# Antibody variants against a bacterial partition protein

The target is a bacterial partition protein: MIAFESKAVINPTAFKEVLLVGGVESATIRVADKGLVLVLRIAGEDRILGQYRGGPRYFRSLDGAVSLLIQHGIYQLEADVKGWKPKTLTKKGGELLSGISIEP

The starting antibody Fv, numbered sequentially along each chain, is: VH: QVQLVQSGAEVKKPGASVKVSCKASGYTFTKYWMEWVRQAPRQGLEWMGEINPASGETRLNQKFKDRVTMTRDTSTSTVYMELSSLRSEDTAVYYCARWGQQEGMDYWGQGTLVTVSS VL: DIVMTQTPLSLSVTPGQPASISCRSSQSVQELIFQQYLYWYLHKPGQPPQLLIYEADMLYSGVPDRFSGSGSGTDFTLKISRVEAEDVGVYYCMQALQLPVTFGGGTKVEIK

Modelled complex:
């Protein structure tokens, strides 16, 4: 679980401005307390894609996060999925399938 | 157990001011913007403005800019909305609501009725 | 200001039947793909408004799954698959992309 400070967050308006100048150096999807977050390397620093009024944007699926990246021309990314419960490894009702561990 | 508890109903005369309080509990007060929304009788919902409790920064609906002041007290986890130069059309229920980062206004106060009558 | 137009103004629904409410914004309320600053609230008399749907189609925690939202850009729909007695009230859409935050005019849902 990752707790985020507000100064590490980039709002969507600023993110779009960075995209216009090709300023996203890399993208990483990571697991956080409320879902997946998108970490962007911008000007040598890591920033978390946020929301208009601050705080991180949480994605409920890798597909959602990847779709945003593709829409904005980002086709290469890393993912740190430690602790993520993908739909195909869960039962109806959200519990893990028997014998599956999502943590090292 | 997020909770927003507002001050009680007020009756005011035209030209007066009213200050409504909203006390927050059950979450980190300074991490969430607080919104103010009102509803006049038989009318819809109207956003008045918002305050960042960490900085005290406000963003106000221009309709009310000259008449509304929003403040907060971080030691008591309380926000305040003061509306001045009251008119009869300011009769409404006034709500505070927390901006729940991604979910929008997810927790609301119980509402404060302000009646402006001569 | 972004104007939010709801239709219909009122619905009278037989219990167990579906309901559908439309919300149209005067400008797009989308910042990024899948990021619709569009919300749905239910306001029952004597209670504060309650959140149903955020980001156009995300069901808020604790809200029954008979509620669903759809749409993008400027056209949005709230659906109730089977209306129940506790669903009575006034439904509002809201945009929060651009200040001032604005609400639709409301749709009153009643049981007939």
């Amino acid at each position: 679980m990752i707790a985020f400070e507000s100064k590490a967050v980039i709002n969507p308006t600023a993110f779009k401005e960075v995209l216009l100048v090709g300023g996203v150096e890399s993208a990483t999807i990571r697991v956080a307390d409320k879902g997946l977050v998108l970490v962007l390397r911008i000007a040598g620093e890591d920033r978390i894609l946020g929301q208009y009024r601050g705080g991180p944007r949480y994605f409920r699926s890798l597909d959602g996060a990847v779709s945003l990246l593709i829409q904005h021309g980002i086709y290469q990314l890393e993912a740190d999925v430690k602790g993520w419960k993908p739909k195909t490894l869960t039962k109806k009702g959200g519990e893990l399938l028997s014998g599956i561990s999502i943590e090292p | 157990q997020v909770q927003l508890v507002q001050s009680g109903a007020e009756v005011k005369k035209p030209g007066a001011s009213v200050k409504v309080s909203c006390k927050a509990s059950g979450y980190t007060f300074t991490k969430y913007w607080m919104e103010w929304v009102r509803q006049a009788p038989r009318q819809g919902l109207e956003w008045m403005g918002e305050i960042n409790p960490a900085s005290g920064e406000t963003r106000l609906n221009q309709k009310f800019k000259d008449r509304v002041t929003m403040t907060r007290d971080t030691s008591t986890s309380t926000v305040y909305m003061e509306l001045s130069s009251l008119r009869s059309e300011d009769t409404a229920v006034y709500y505070c609501a927390r901006w729940g980062q991604q979910e929008g206004m997810d927790y609301w106060g119980q509402g404060t009725l302000v009646t402006v009558s001569s | 200001d972004i104007v939010m137009t709801q239709t219909p103004l009122s619905l009278s629904v037989t219990p167990g039947q579906p309901a559908s409410i439309s919300c149209r914004s005067s400008q797009s309320v989308q910042e990024l793909i899948f990021q619709q600053y569009l919300y749905w609230y239910l306001h029952k008399p004597g209670q504060p408004p309650q959140l149903l749907i955020y980001e156009a189609d995300m069901l808020y925690s604790g809200v029954p799954d008979r509620f669903s939202g759809s749409g993008s850009g400027t056209d949005f729909t709230l659906k109730i698959s089977r209306v129940e007695a506790e669903d009575v009230g006034v439904y509002y859409c809201m945009q929060a992309l651009q200040l001032p935050v604005t609400f639709g005019g409301g749709t009153k849902v009643e049981i007939k």

Every structure and binding effect described here is computed rather than measured.

The first candidate changes heavy-chain Gln101 to Tyr and light-chain Leu99 to Glu. Both original residues only graze the target loop from Gln51 to Pro56. What the pair does to predicted binding is weaken it, so the starting design remains the baseline. No reliable pose emerges, leaving no contacts to explain why.

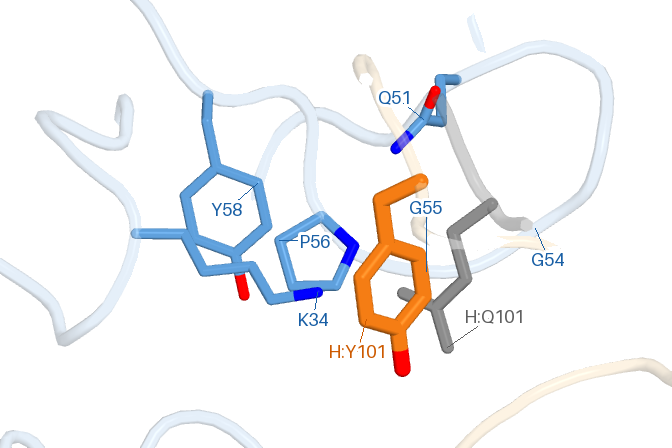
Heavy-chain Gln101 to Tyr near target Gln51, Gly54 and Pro56, with the old side chain gray, the new one orange and target residues blue. In every panel, a dashed line is a polar contact in that particular model; a bond that most other predictions lack is treated as absent in the text.

Next come light-chain Leu32 to Tyr and Met58 to Val. The leucine rests against target Leu68 and His72, the methionine against target Arg60. Predicted binding rises, and both mutations join the baseline. Tyr32 keeps the leucine's neighbors, adds target Arg57 and Gln71, and hydrogen-bonds to His72, while Val58 still meets Arg60. The ring's wider reach may help, though this candidate cannot separate the two mutations.

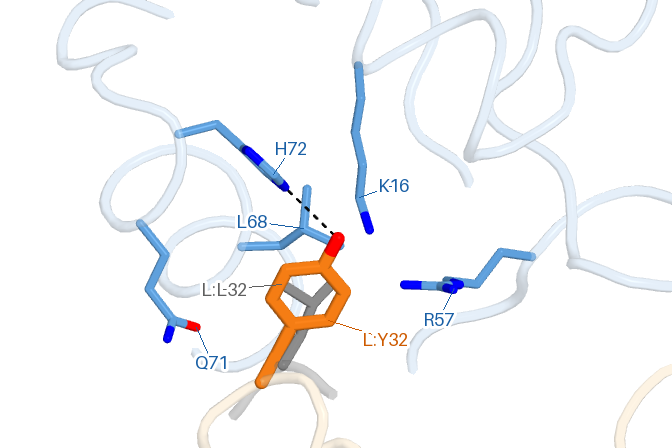
Light-chain Leu32 to Tyr near target Arg57, Leu68, Gln71 and His72, with the old binder overlaid on the new pose.

Light-chain Tyr32 to Asn replaces that ring with a small amide. I'd call this a predicted loser for binding, and tyrosine stays. Asn32 offers only a hydrogen bond to target Gln71, and light-chain Glu31 loses its salt bridge to target Lys16. Asparagine is probably too small and polar to cover this helical surface.

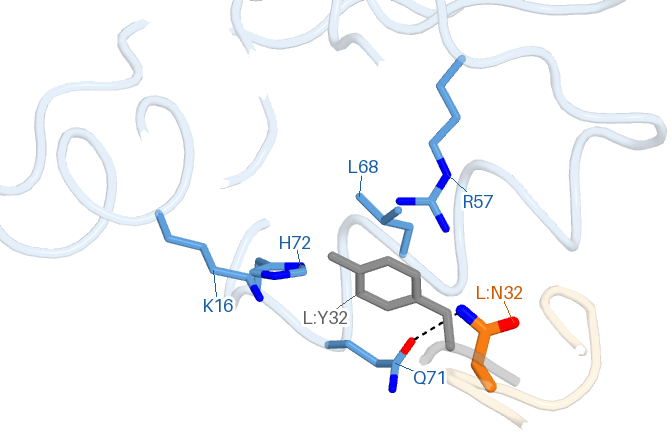
Light-chain Tyr32 to Asn beside target Leu68, Gln71 and His72.

Another candidate pairs light-chain Glu31 to Asp with Tyr32 to Phe, altering the side chains that bond to target Lys16 and His72. The predicted effect is that binding gets stronger, and both are kept. The pose shifts: Asp31 trades the salt bridge for contact with target Tyr52, while Phe32 lies against target Pro12, Phe15, Lys16 and His72, its backbone hydrogen-bonding to His72. Light-chain Ile33 gains hydrophobic contacts as light-chain Phe34 loses some neighbors. Better nonpolar packing plausibly explains the pair's advantage.

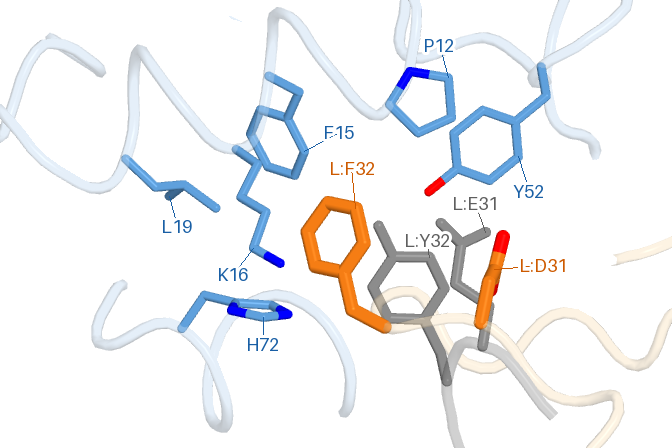
Light-chain Glu31 to Asp and Tyr32 to Phe near target Pro12, Lys16, Tyr52 and His72, with the old binder overlaid on the new pose.

Light-chain Asp57 to Arg and Val58 to Gly both concern target Arg60, which forms a salt bridge with the aspartate and leans on the valine. The modelled effect is to weaken binding, so the baseline holds. Both replacements hardly reach Arg60. Reversing the charge and removing the neighboring side chain could each contribute.

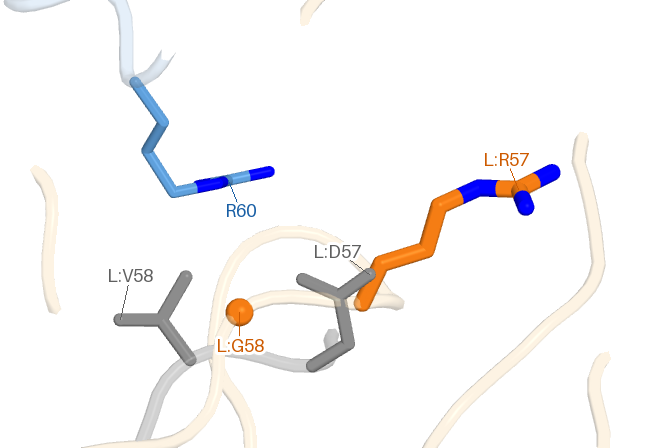
Light-chain Asp57 to Arg and Val58 to Gly beside target Arg60.

Light-chain Ile33 to Leu reshapes a CDR-L1 side chain nestled among target Pro12, Phe15 and Leu68. Computed binding rises, and leucine is carried forward. It retains those partners, reaches target Leu49 and makes a backbone hydrogen bond to target Arg57. Moving the branch point outward seems to suit this hydrophobic patch, outweighing losses that include the salt bridge from light-chain Glu55 to Arg57.

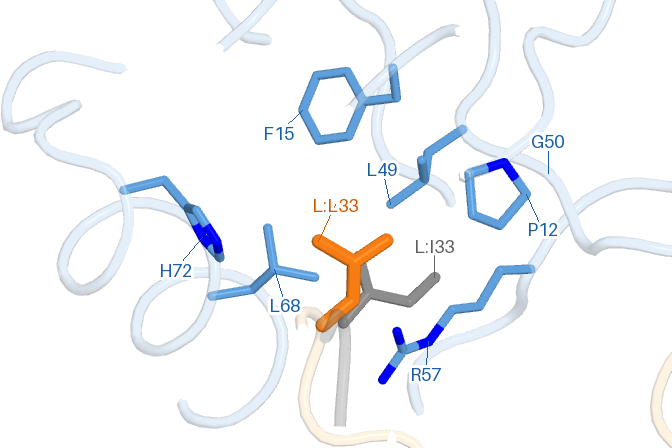
Light-chain Ile33 to Leu among target Pro12, Phe15, Leu49 and Leu68.

Heavy-chain Trp33 to Ser changes a CDR-H1 residue that lies against target Arg53 and hydrogen-bonds to its backbone. I'd call this one a loser for predicted binding, and tryptophan stays. Serine makes no lasting target contact. Although the light chain picks up contacts with target Tyr52 and Arg53, they apparently cannot replace the broad indole ring.

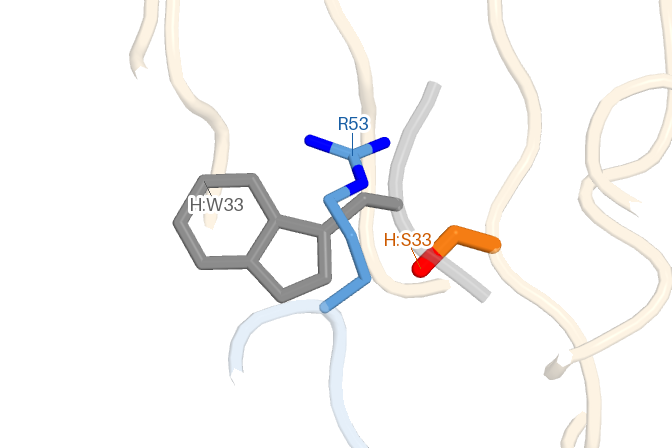
Heavy-chain Trp33 to Ser beside target Arg53.

Light-chain Phe32 to Leu swaps the ring touching target Pro12, Lys16 and His72 for a branched side chain. Binding is predicted to get much weaker, so phenylalanine remains. Leu32 merely brushes Lys16 and His72, and light-chain Leu33 loses target Leu49. Together with the tyrosine and asparagine results, this suggests the position needs an aromatic ring, beyond simple hydrophobicity.

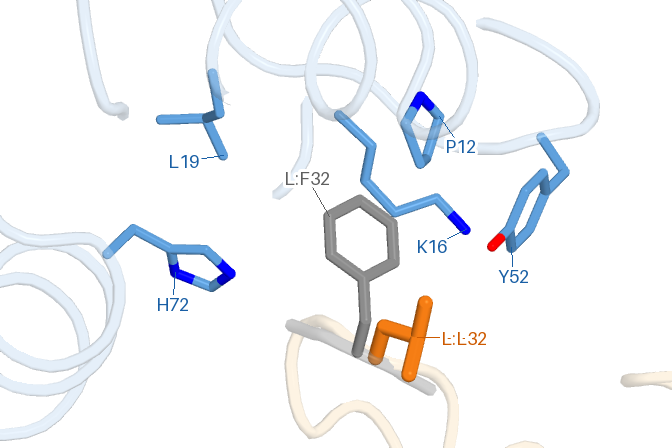
Light-chain Phe32 to Leu near target Pro12, Lys16 and His72.

In CDR-H3, heavy-chain Gln101 to Asn comes with Gln102 to Ile. Gln101 touches target Gly54 and Gly55, while Gln102 contacts target Gln51, Arg57 and Tyr58 and hydrogen-bonds to the Tyr58 backbone. What these mutations do to predicted binding is weaken it sharply, and neither is kept. Asn101 bonds to Gln51 through its own backbone. Ile102 touches target Lys34 and Tyr58, but its side chain cannot hydrogen-bond. That may explain part of the drop, as may heavy-chain Trp33 losing its hold on target Arg53.

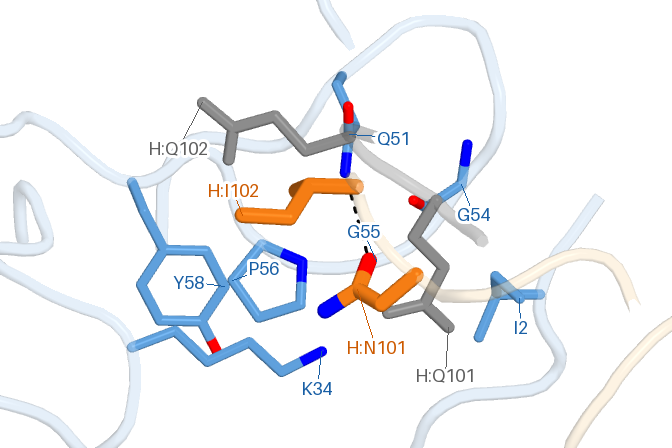
Heavy-chain Gln101 to Asn and Gln102 to Ile near target Lys34, Gln51, Gly54 and Tyr58.

Heavy-chain Glu50 to Asp shortens an acid that rests against target Arg53 and forms a salt bridge with it. Predicted binding stays about level, and the baseline keeps glutamate. Aspartate preserves the bridge, suggesting that charge matters more here than length.

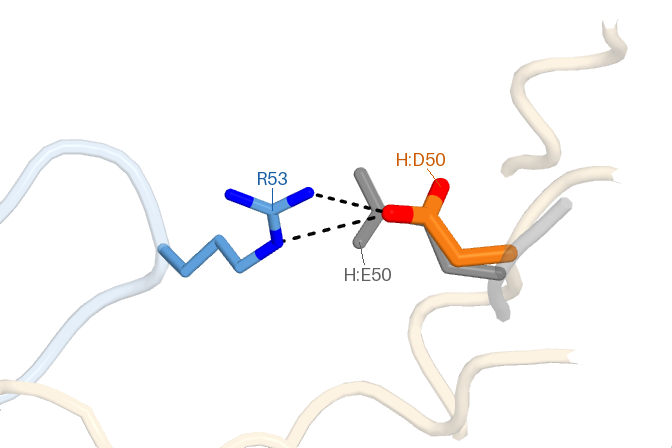
Heavy-chain Glu50 to Asp beside target Arg53.

Light-chain Leu33 to Arg and Phe34 to Met change the leucine in the hydrophobic patch and a ring touching target Gln71. I'd call the pair a predicted loser for binding, and it is set aside. Met34 still meets Gln71. Arg33 keeps much of the packing and bonds to the backbone of target Gly50, but it loses target Phe15 and brings positive charge close to target Arg57, probably an unfavorable trade.

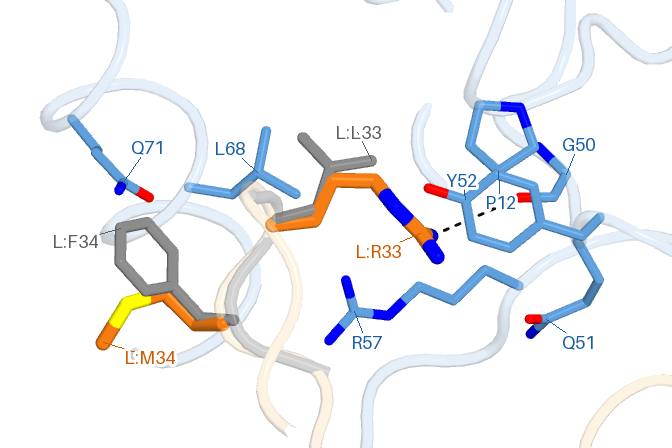
Light-chain Leu33 to Arg and Phe34 to Met near target Gly50, Arg57, Leu68 and Gln71.

The next candidate combines heavy-chain Trp99 to Gln with light-chain Tyr54 to Gln. The tryptophan presses against target Arg53, while the tyrosine, a framework residue, only skims target Arg60. The computed effect is that binding gets far weaker, and both original residues stay. The complex has no dependable pose, so the new contacts are unknown. Losing a ring beside Arg53 is a plausible cause, but the framework mutation could also matter.

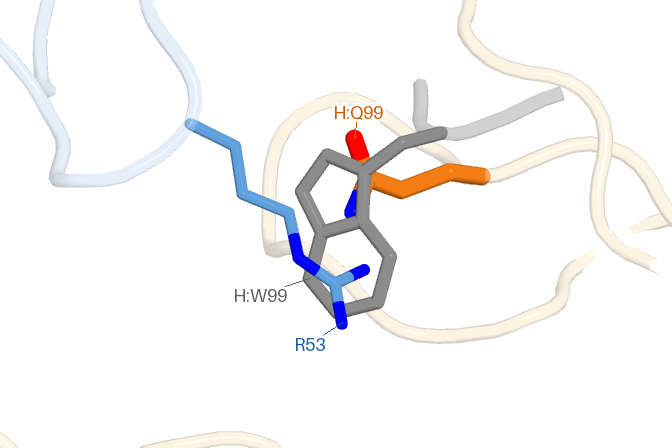
Heavy-chain Trp99 to Gln beside target Arg53.

Light-chain Leu33 to Met and Val58 to Met revisit the hydrophobic patch and the contact with target Arg60. Together they weaken predicted binding, leaving the baseline unchanged. Both methionines keep their predecessors' partners, so the contacts do not explain the result.

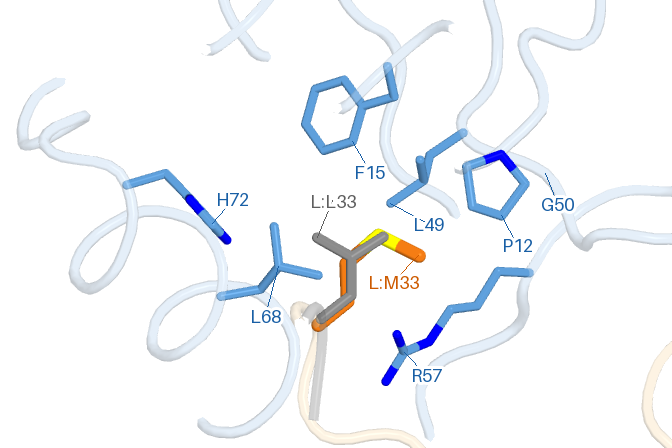
Light-chain Leu33 to Met among target Pro12, Phe15, Leu49 and Leu68.

Heavy-chain Gln102 to Gly removes the side chain that lies along target Gln51, Arg57 and Tyr58. Modelled binding drops, and glutamine is retained. Glycine has only a faint contact with Gln51. Like isoleucine, it gives up the hydrogen bond to the Tyr58 backbone, which suggests that glutamine's reach and polar tip are useful here.

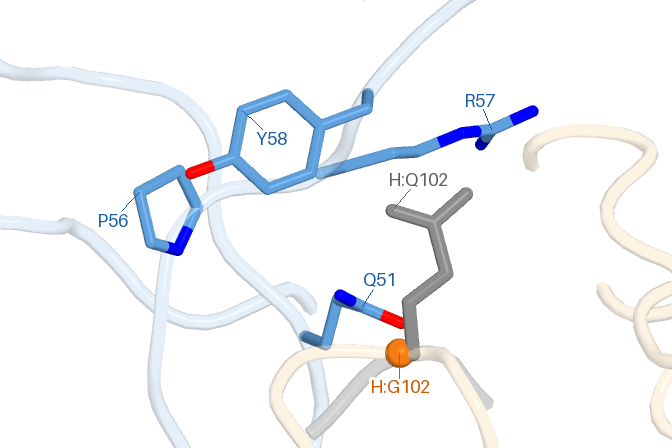
Heavy-chain Gln102 to Gly near target Gln51, Arg57 and Tyr58.

Light-chain Val101 to Phe enlarges a CDR-L3 residue that scarcely reaches target Arg53. I'd call it a predicted winner for binding, and it joins the baseline. Phe101 rests against Arg53, and heavy-chain Gln102 gains a hydrogen bond to target Gln51. Aromatic rings pair well with arginine's flat, charged end, which may offset Arg53 losing its hydrogen bond with heavy-chain Trp33 and its salt bridge with heavy-chain Glu35.

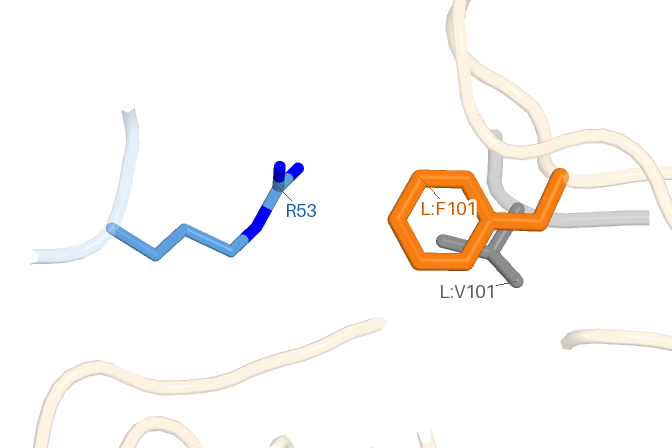
Light-chain Val101 to Phe beside target Arg53.

Heavy-chain Glu50 to Gln and Arg59 to Asp rearrange the charges around target Arg53, which pairs with the glutamate and sits close to the like-charged Arg59. Binding is predicted to get much weaker, so neither mutation is kept. Gln50 makes a hydrogen bond in place of the salt bridge, Asp59 finds no stable partner, and heavy-chain Trp33 loses its packing against Arg53. An acid at position 59 apparently cannot stand in for one at position 50.

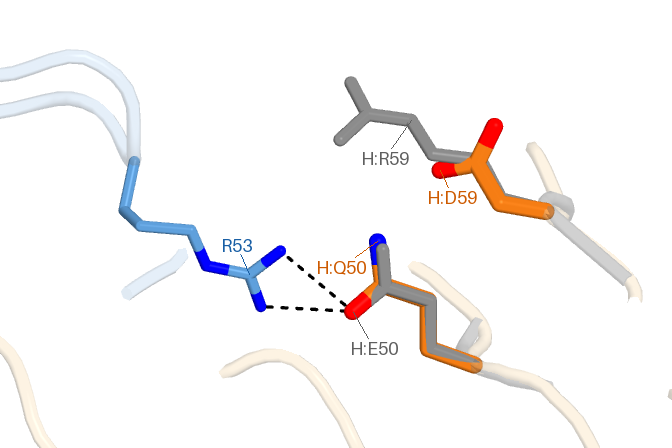
Heavy-chain Glu50 to Gln and Arg59 to Asp near target Arg53, with the old binder overlaid on the new pose.

Heavy-chain Lys31 to Arg exchanges one positive residue for another at a position that just grazes target Arg53. What this does to predicted binding is leave it about as is, and lysine stays. Arginine makes equally little contact, probably because the position lies at the edge of the interface.

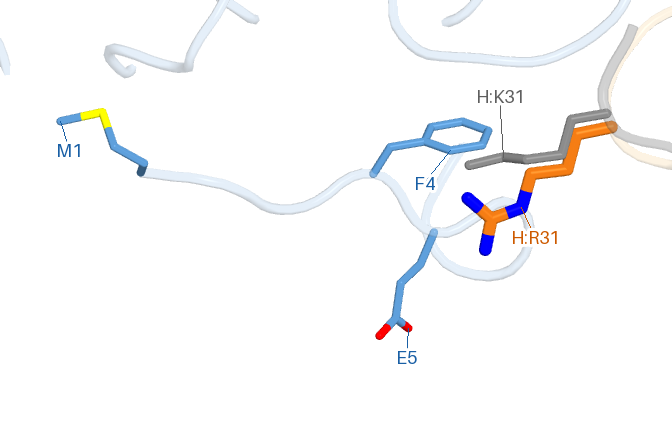
Heavy-chain Lys31 to Arg, shown with target Met1, Phe4 and Glu5.

The best candidate overall is the one that adds light-chain Phe101 to light-chain Asp31, Phe32, Leu33 and Val58, with the heavy chain unchanged. It is predicted to bind far better than the starting design, and its interface is modelled with confidence.

Its sequence is: VH: QVQLVQSGAEVKKPGASVKVSCKASGYTFTKYWMEWVRQAPRQGLEWMGEINPASGETRLNQKFKDRVTMTRDTSTSTVYMELSSLRSEDTAVYYCARWGQQEGMDYWGQGTLVTVSS VL: DIVMTQTPLSLSVTPGQPASISCRSSQSVQDFLFQQYLYWYLHKPGQPPQLLIYEADVLYSGVPDRFSGSGSGTDFTLKISRVEAEDVGVYYCMQALQLPFTFGGGTKVEIK

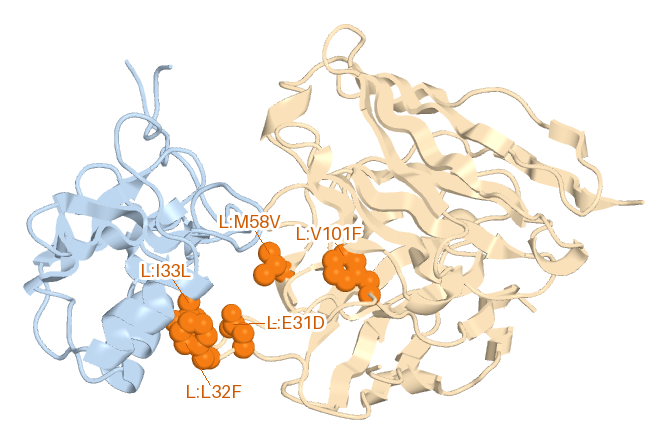
The whole final complex, with the target pale blue, the binder pale orange and the side chains that differ from the start as orange spheres.

The predictions favor a binder that surrounds target Arg53 with aromatic rings and a negative charge. Heavy-chain Trp33 and Trp99 and light-chain Phe101 supply the rings, and either Glu or Asp serves at heavy-chain position 50. Nearby, heavy-chain position 102 does best with glutamine, which reaches target Gln51 and the backbone of target Tyr58.

On the light chain, they favor an aromatic residue at position 32, against the target's helices, and leucine at position 33, in the patch formed by target Pro12, Phe15, Leu49 and Leu68. Light-chain Asp57 and Val58 give target Arg60 an opposite charge and a compact nonpolar neighbor.

The predictions argue against shrinking the rings at heavy-chain position 33 or light-chain position 32, and against stripping the side chain from heavy-chain Gln102. With less certainty, since those mutations come in pairs, they also argue against replacing heavy-chain Trp99, neutralizing heavy-chain Glu50 and placing positive charge beside target Arg57 or Arg60.